# Reshaping a minibinder against a DUF6973 protein, step by step

The surface covered by this binder combined a helical face, an adjoining loop and a neighbouring patch of strands. It belonged to a DUF6973 domain-containing protein from Amycolatopsis, and the binder was a 93-residue miniprotein.

Target sequence: MRKGLLGLKEFADIRQDALHVAEGKFDGKGLTDGHADAFRHAYWNAMMTQRYGEEWARDFATAHERNPTSHHVPVAMDLHNNEVGRSIARANPDAGSEELANLVEQAVKDGKMVVIDKNDTLVSSSESPPGETRETKNEP

Starting binder sequence: MIPKEAIELLDKLEKEGVKKAKFEVEIDGKKYWARYNSSSKSLVLTLKSPSSSPSSPSKSSLKEYIPHVDEKTGKTYSLFLFEDGSIIIIPIN

A model of the two together, with the target as the first chain:
């Protein structure tokens, strides 16, 4: 798969779509460390897997999370949710973006993702209601 | 390299039906603050620092990220090792 100029536009479109679709999920709740964020990471990775292959998507998304200023738990959460998204795409190789979004949203509801609650604890996405997760800028 | 004992600890906590726990544990000669809850069934091992406050969170780069299949049970985990020696284990459903 070529990752040149055409790939840059397609990649930017995929990232923008993941951000915008996530804003409409879970009443816009949990866009950082919560349910919408889990959706965004998994959906982004699912779309990248369909377009660029699972190996490329994993390498890119993992490198994206290697920021040394990040705390351990959010990094682990994001990497785990990314993997769930890639596995959904792998299991549904012919799914388009709308179907992937539906599958990823259902996975969040089914507890396949993890989120961070108000006590800074990793919990299943089905065992914390949207809006009961940690907010942005949570101090370590 | 993530120690086998950390996976064994996680499996024991789940098998015993522990709901939530915080405790000190020693694995492979290193002392950790361990945190577990049954919601995510995740295990967070924060390496204790001899020169810093144990209540202060630390930041560290991800050193190693390994999807892992336990050969005996077939269970799959996300395994994270950080440069400061801390370990996180999250089961994959």
């Amino acid at each position: 798969m070529r990752k040149g100029l055409l790939g840059l536009k397609e990649f930017a479109d995929i990232r923008q779509d993941a951000l915008h679709v996530a804003e409409g999920k879970f009443d816009g709740k949990g866009l950082t460390d919560g349910h919408a964020d889990a959706f965004r990471h998994a959906y982004w990775n699912a779309m990248m897997t369909q377009r660029y292959g699972e190996e490329w998507a994993r390498d890119f998304a993992t490198a994206h999370e290697r920021n040394p200023t990040s705390h351990h738990v959010p990094v682990a959460m994001d990497l785990h949710n990314n993997e769930v998204g890639r596995s959904i795409a792998r299991a549904n190789p012919d799914a388009g973006s709308e179907e992937l979004a539906n599958l990823v949203e259902q996975a969040v509801k089914d507890g396949k993702m993890v989120v961070i609650d108000k006590n800074d604890t990793l919990v299943s996405s089905s065992e914390s209601p949207p809006g009961e997760t940690r907010e942005t800028k949570n101090e370590p | 390299m993530i120690p086998k004992e950390a996976i064994e600890l996680l499996d024991k906590l789940e098998k015993e039906g522990v709901k939530k726990a915080k405790f000190e544990v020693e694995i492979d000669g290193k002392k950790y603050w361990a945190r577990y809850n049954s919601s995510s069934k995740s295990l967070v091992l924060t390496l204790k620092s001899p020169s810093s406050s144990p209540s202060s969170p630390s930041k560290s780069s991800l050193k190693e990220y390994i999807p892992h299949v336990d050969e005996k049970t077939g269970k799959t985990y996300s395994l994270f090792l950080f440069e400061d020696g801390s370990i996180i284990i999250i089961p994959i459903n």

At the outset, the binder's sheet laid Phe80, Phe82, Ile88 and Ile90 against the target's helical face, around His72, Ala76 and Leu79. The binder's Asn37, Ser39 and Ser40 formed hydrogen bonds with the backbone of the target strand carrying Leu122 and Ser124.

Every structure here was modelled, and every outcome is a prediction drawn from those models rather than a measurement. Each step made one or more swaps in the template, meaning the best design so far, and was ranked against it. Swapped residues always belong to the binder.

## Step 1: Position 57

With aspartate in place of Pro57, in a binder loop, the design ranked better. The proline had made no steady contact, whereas the aspartate lay against the target's His71 and Val73 and hydrogen-bonded to the backbone of His72 and Val73. The binder's Ser60 also gained a hydrogen bond to that His72. A carboxylate is a good acceptor for exposed backbone NH groups, which probably helped anchor the loop. This design became the template.

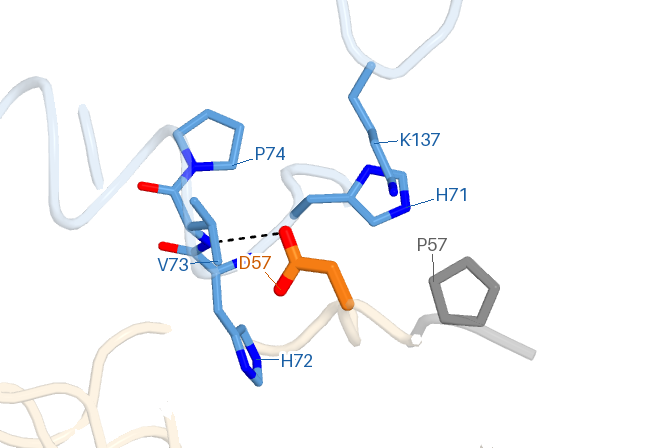
Aspartate in place of Pro57 near the target's His71, His72 and Val73, with the old binder laid onto the new pose, the old side chain gray, the new one orange and target residues blue. Dashes in these pictures mark polar contacts in a single prediction; some don't hold up in repeat predictions, and the text doesn't count them.

## Step 2: Position 59

Glutamate in place of Lys59, in the same loop, ranked worse. The lysine had rested along the target's Thr69, Ser70 and His71. The glutamate added a hydrogen bond to His71 but left Ser70, and the binder's Val44 parted from the target's Val73. The new bond apparently did not make up for the lost packing or reversed charge, and the swap was dropped.

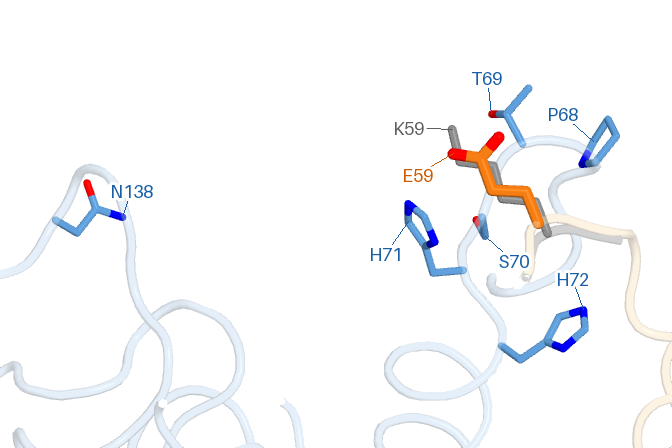
Glutamate in place of Lys59 beside the target's Thr69, Ser70 and His71.

## Step 3: Positions 59 and 80

Tyrosines in place of both Lys59 and the strand residue Phe80 gave a design that ranked worse. Both kept their predecessors' partners, and Tyr80 added a hydrogen bond to the backbone of the target's His80. However, the binder's Ser60 lost its bonds to the target's His72, and Tyr65 its bond to the backbone of the target's Leu79. Neither swap could be blamed alone, and neither was kept.

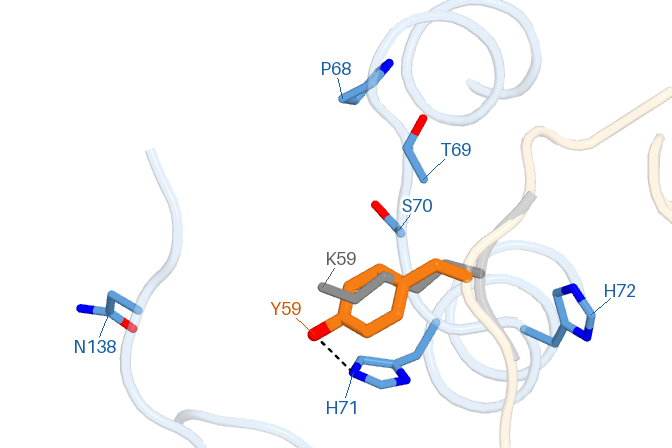
Tyrosine in place of Lys59 beside the target's Thr69, Ser70 and His71.

## Step 4: Position 90

Alanine in place of Ile90, on the binder's last strand, ranked far worse and yielded no reliable model of the complex. The isoleucine had touched the target's Ala76, His80, Val114 and Leu122, bridging helix and strands. A lone methyl group probably left that largely hydrophobic junction unfilled. Ile90 stayed.

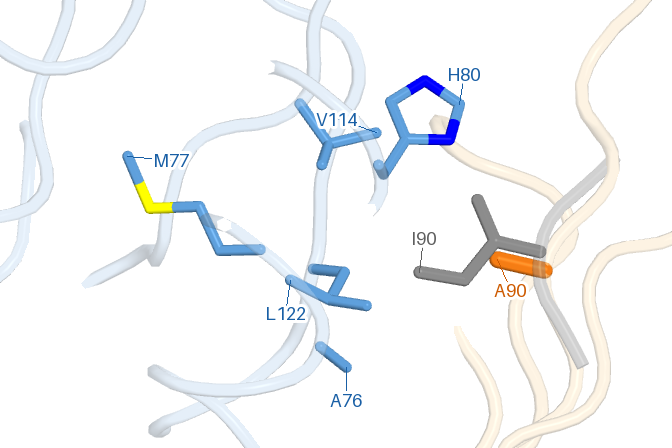
Alanine in place of Ile90, with the target's Ala76, His80, Val114 and Leu122.

## Step 5: Positions 61 and 65

Threonine in place of Ser61 and phenylalanine in place of Tyr65 together ranked worse. The loop serine had sat against the target's Pro68, which the threonine only grazed. On the adjoining strand, phenylalanine still met the target's Leu79, but it lost Thr62 and, lacking a hydroxyl, the hydrogen bond to Leu79's backbone. Either change could have contributed, and both were discarded.

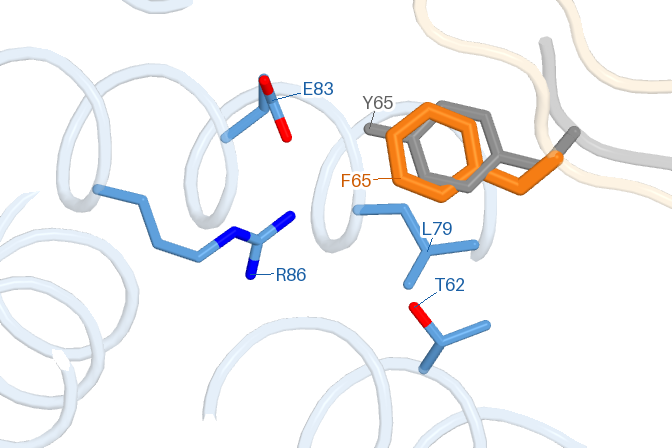
Phenylalanine in place of Tyr65 near the target's Thr62, Leu79 and Glu83.

## Step 6: Position 57

When lysine went in place of Asp57, the design ranked worse. The aspartate's packing and its hydrogen bonds to the backbone of the target's His72 and Val73 vanished, and the lysine found no lasting partner. Its charged amine cannot accept hydrogen bonds, which fitted the idea that this site favors an acceptor. The template kept Asp57.

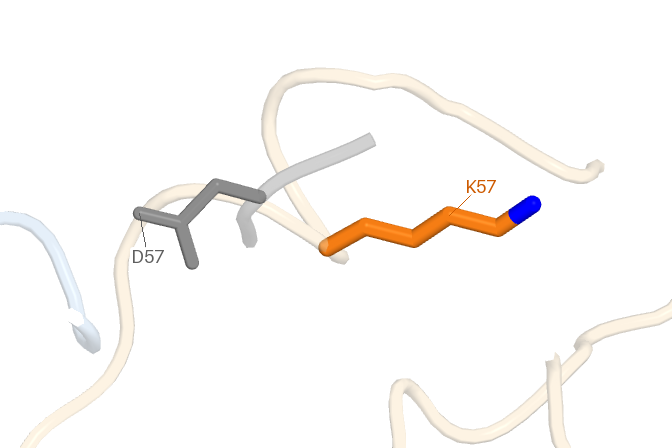
Lysine in place of Asp57, with the old binder laid onto the new pose and no target residue near enough to draw.

## Step 7: Positions 12, 70 and 80

Arginine in place of Lys12, asparagine in place of Asp70 and histidine in place of Phe80 ranked better as a set. Positions 12, in a helix, and 70, on a strand, had no steady target contact before or after. The histidine kept the phenylalanine's packing against the target's Ala76 and Leu79 and added a hydrogen bond to Ala76's backbone.

The binder's Tyr65 moved its hydrogen bond from the target's Leu79 to Glu83, and the backbone of Lys63 gained one to the target's Arg66. A ring that can both pack and donate a hydrogen bond plausibly suited this helix, but the histidine was never tested alone. All three swaps entered the template.

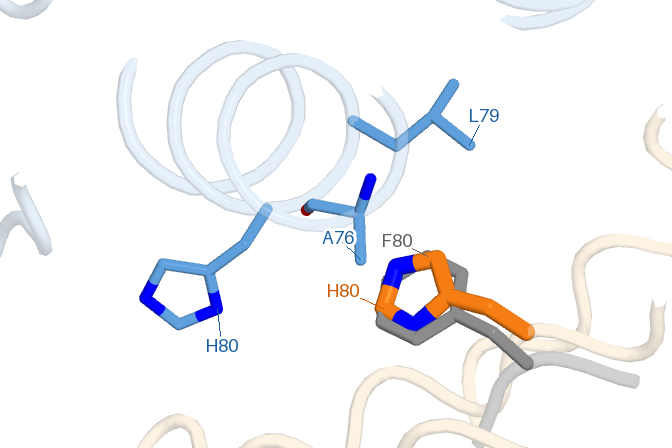
Histidine in place of the binder's Phe80, facing the target's Ala76, Leu79 and His80.

## Step 8: Positions 42, 80 and 88

This step put isoleucine in place of Ser42, methionine in place of His80 and phenylalanine in place of Ile88, all on strands, and it ranked far worse. Ile42 newly packed against the target's Val114 and Leu122, and Phe88 also reached Leu122. Met80 kept the histidine's packing but not its hydrogen bond. Meanwhile the binder's Asn37 and Ser39 lost their bonds to the backbone of the target's Leu122 and Ser124. The added bulk may have pried that edge of the interface apart. The template was unchanged.

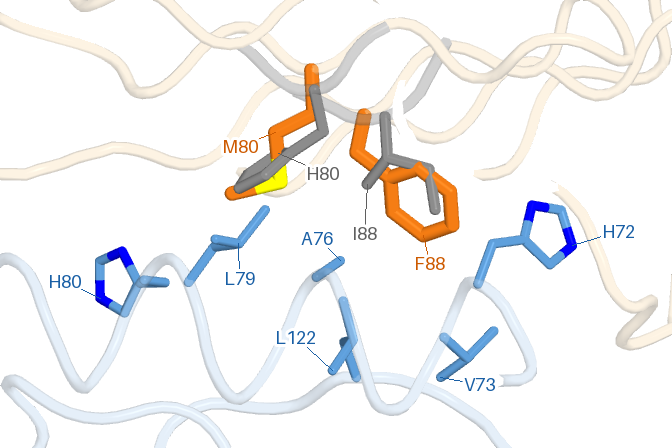
Phenylalanine in place of Ile88 and methionine in place of the binder's His80, with the target's His72, Val73, Ala76, Leu79 and Leu122.

## Step 9: Positions 40, 62 and 88

Glycine in place of Ser40, tryptophan in place of Leu62 and leucine in place of Ile88 ranked far worse, with no dependable bound arrangement. In the template, the loop residue Ser40 had bonded to the backbone of the target's Leu122, Leu62 had lain against the target's Arg66 and Leu79, and Ile88 had covered its His72, Val73 and Ala76. With separate parts of the interface altered at once, the cause could not be located. None was retained.

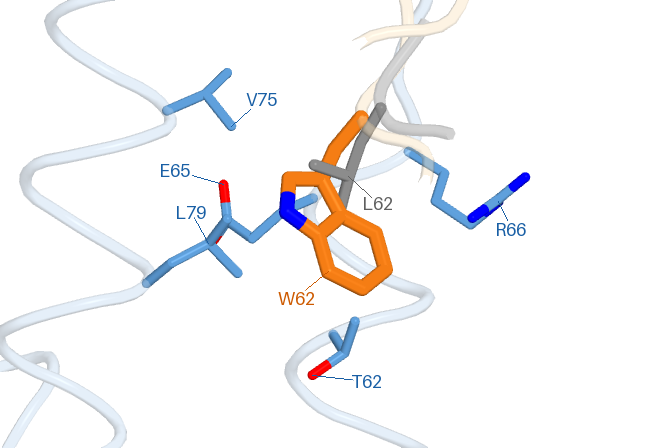
Tryptophan in place of Leu62, with the target's Thr62, Arg66, Val75 and Leu79.

## Step 10: Position 48

Proline in place of the loop residue Lys48 ranked far worse. Neither residue had a steady contact with the target, so direct contacts did not explain this. Elsewhere, the binder's Ser60 and Ser78 lost hydrogen bonds to the target's His72 and His80, respectively, although Asp57 gained a salt bridge to the target's Arg134. Proline restricts the backbone and may have reshaped the loop leading to the interface. Lys48 remained.

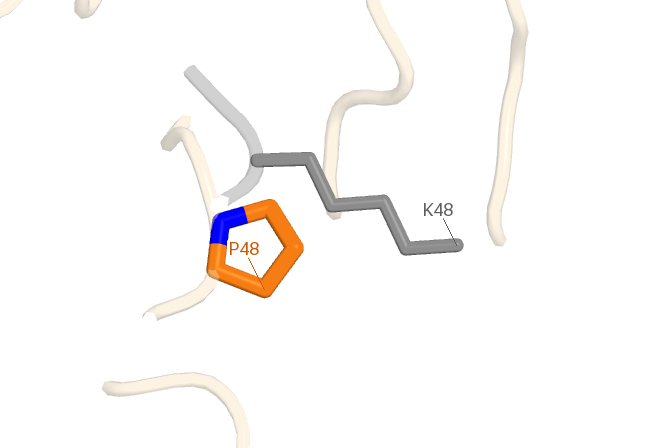
Proline in place of Lys48, with no target residue near enough to draw.

## Step 11: Positions 56 and 68

With tyrosine in place of Ser56, in a loop, and tryptophan in place of His68, on a strand, the design ranked better. Neither position touched the target steadily, before or after. The gains appeared elsewhere: the binder's Pro67 settled against the target's Glu83, and Ser78 against the target's His80. The larger rings may have steadied the binder's own structure, though the contacts could not establish that or separate the two swaps. Both were carried forward.

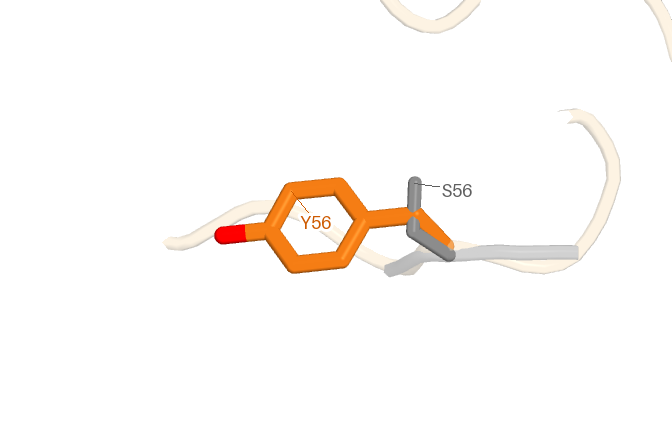
Tyrosine in place of Ser56, with no target residue near enough to draw.

## Step 12: Positions 37, 65 and 82

Three strand swaps, arginine in place of Asn37, phenylalanine in place of Tyr65 and glutamate in place of Phe82, ranked far worse and left the binder's placement uncertain. Asn37 had bonded to the backbone of the target's Leu122, Tyr65 had bonded to its Glu83, and Phe82 had covered its His72 and Val75. Disturbing polar anchors while putting a charge against a valine could each have been costly. All were set aside.

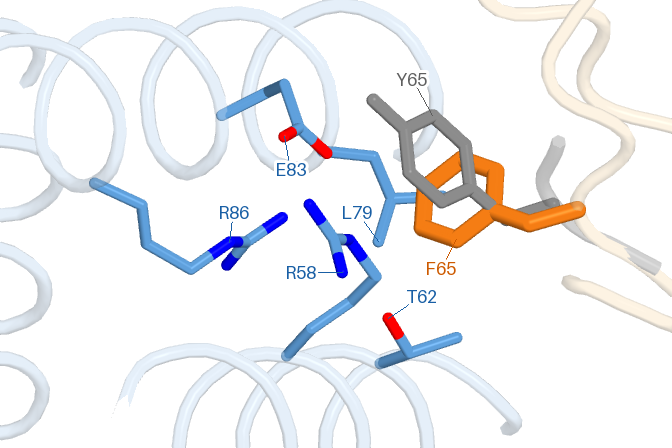
Phenylalanine in place of Tyr65 near the target's Leu79 and Glu83, with the variant laid onto the earlier design's pose.

## Step 13: Position 84

Asparagine in place of Asp84 ranked about the same. Both versions of this loop residue only brushed the target's His72, so the charge seemed to matter little. The binder's Ser60 lost its bonds to that histidine, while the backbone of Tyr56 gained one, perhaps in compensation. The template stayed as it was.

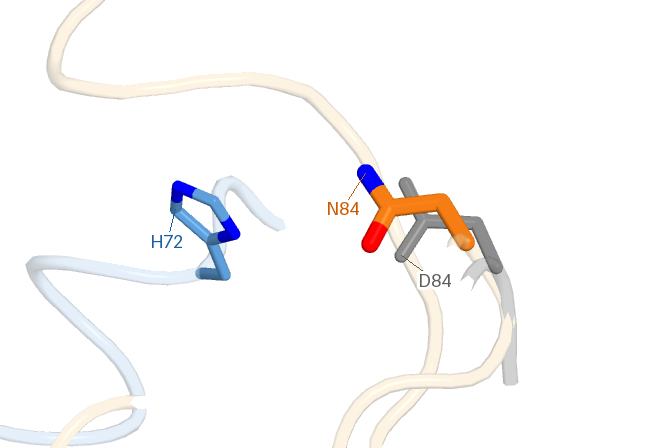
Asparagine in place of Asp84 beside the target's His72.

## Step 14: Positions 64 and 90

The pairing of tyrosine in place of Glu64 with methionine in place of Ile90 ranked worse. Strand position 64 hardly met the target's Arg66 in either form. Methionine kept the target's Ala76, His80 and Val114 but lost Leu122, and the binder's Ser78 and His80 lost their hydrogen bonds to the target helix. A flexible, unbranched chain may have filled the junction less well than isoleucine, though that swap was not isolated. Neither was adopted.

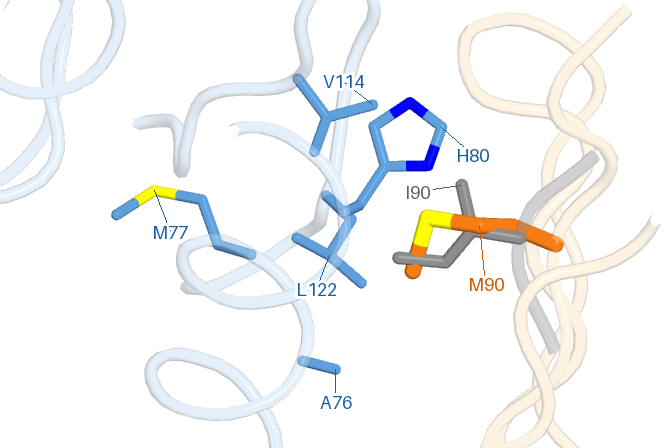
Methionine in place of Ile90 among the target's Ala76, His80, Val114 and Leu122.

## Step 15: Position 65

Histidine in place of Tyr65 ranked far worse. It still touched the target's Leu79 but lost both the packing and the hydrogen bond with Glu83. The binder's Ser39 and Ser60 also lost hydrogen bonds to the target. Histidine is shorter than tyrosine and phenylalanine lacks its hydroxyl, so this position probably needed both reach and a polar tip. Tyr65 was kept.

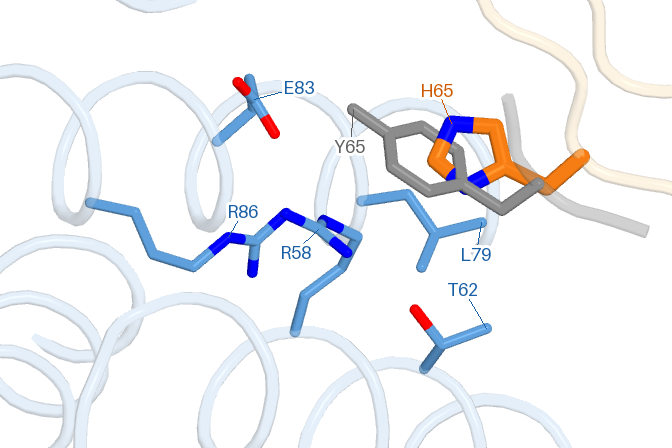
Histidine in place of Tyr65 near the target's Leu79 and Glu83.

## Step 16: Positions 57 and 80

Tyrosine in place of Asp57 and alanine in place of His80 left the ranking essentially level. The tyrosine kept contact with the target's His71 and Val73 and traded the aspartate's hydrogen bonds for one to the backbone of the target's Asp120. The alanine retained only its packing against the target's Ala76. Gains and losses may have cancelled, and the result suggested that neither original residue was indispensable. The template was not replaced.

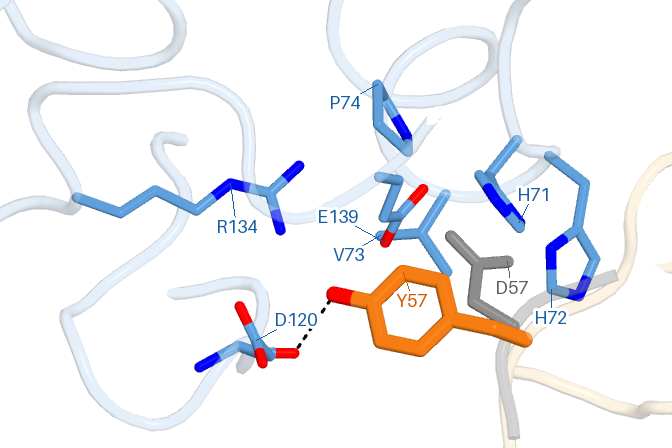
Tyrosine in place of Asp57 near the target's His71, Val73 and Asp120.

## Step 17: Positions 57 and 90

Lysine in place of Asp57, combined with asparagine in place of Ile90, ranked far worse. The lysine lost the aspartate's hydrogen bonds and only skimmed the target's His71 and Asp120. The asparagine kept the target's His80 but gave up Ala76, Val114 and Leu122. Lysine had already ranked worse alone, and a polar amide at the hydrophobic junction likely deepened the loss. Both were rejected.

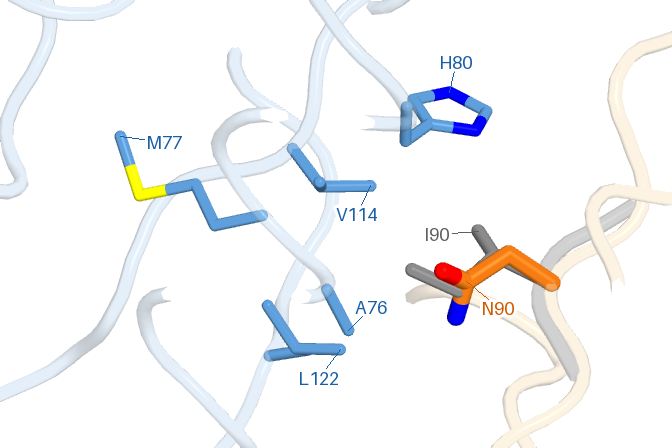
Asparagine in place of Ile90, with the target's Ala76, His80, Val114 and Leu122.

## Step 18: Positions 39, 63 and 82

A variant with threonine in place of Ser39, proline in place of Lys63 and methionine in place of Phe82 ranked far worse, and no trustworthy complex emerged. The loop residue Ser39 had bonded to the target's Glu127 and the backbone of its Ser124. Lys63 had used its own backbone to bond to the target's Arg66, and Phe82 had rested on its His72 and Val75. Proline, which lacks a backbone NH, may have disrupted the strand at 63, but the other swaps were suspects too. None was kept.

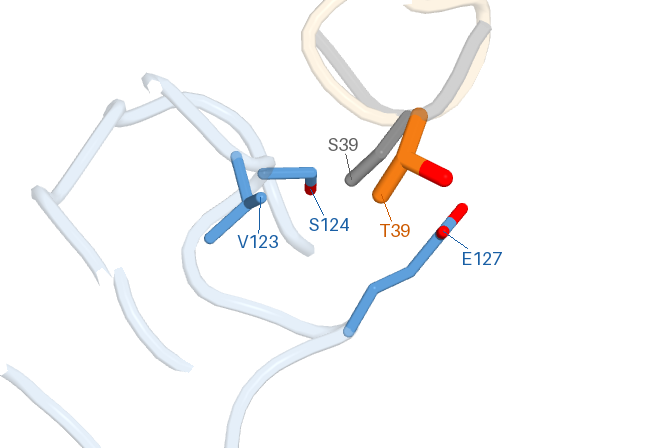
Threonine in place of Ser39 near the target's Val123, Ser124 and Glu127, with the variant laid onto the earlier design's pose.

## Step 19: Position 62

On its own, tryptophan in place of Leu62 ranked far worse. It added the target's Thr62 and Val75 to the leucine's partners, Arg66 and Leu79. Yet the backbones of binder positions 62 and 63 both lost their hydrogen bonds to Arg66, and the binder's Ser61 left the target's Pro68. The large ring probably displaced the loop, and it may have contributed to the result in step 9. Leu62 stayed.

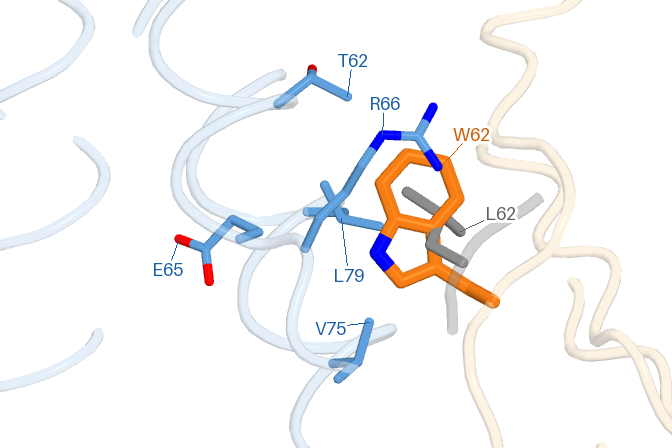
Tryptophan in place of Leu62 among the target's Thr62, Arg66, Val75 and Leu79.

## The resulting design

The best design overall was the template from step 11, carrying Arg12, Tyr56, Asp57, Trp68, Asn70 and His80. It ranked far better than the starting binder, and its interface was predicted with confidence.

Final binder sequence: MIPKEAIELLDRLEKEGVKKAKFEVEIDGKKYWARYNSSSKSLVLTLKSPSSSPSYDSKSSLKEYIPWVNEKTGKTYSLHLFEDGSIIIIPIN

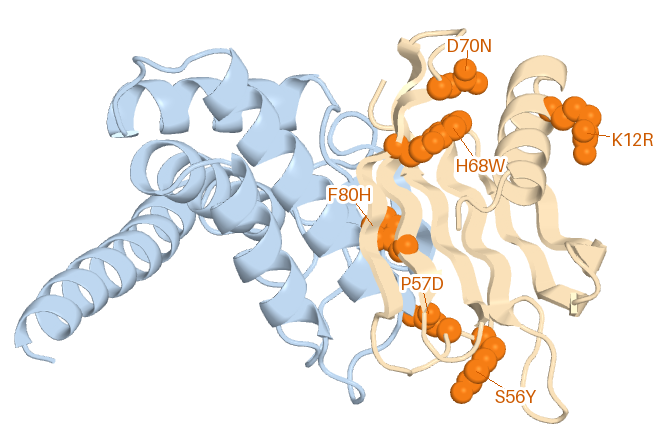
The whole final complex, with the target pale blue, the binder pale orange and the side chains that differ from the start as orange spheres.

## What the predictions favor for this target

The predictions favored a branched hydrophobic residue at binder position 90, where the target's Ala76, Val114 and Leu122 meet, and tyrosine at 65, spanning the target's Leu79 and Glu83. At 62 they preferred leucine to a bulky ring, preserving the binder's backbone bonds to the target's Arg66.

At 57 they favored a side chain able to bond with exposed target backbone: aspartate helped, tyrosine was tolerated alongside another swap, and lysine ranked worse. At 59, lysine was preferred to glutamate. Histidine at binder position 80 offered both packing and a hydrogen bond, though its individual benefit remained uncertain.

Small polar residues at 37, 39 and 40 held the target's strand edge, while Phe82 and Ile88 covered the helix around the target's His72. These were changed only in combinations, all of which ranked far worse, so keeping them was the cautious choice. The predictions argued against shrinking position 90 or making it polar, against proline at 48, and against added bulk that gained packing at the expense of backbone hydrogen bonds.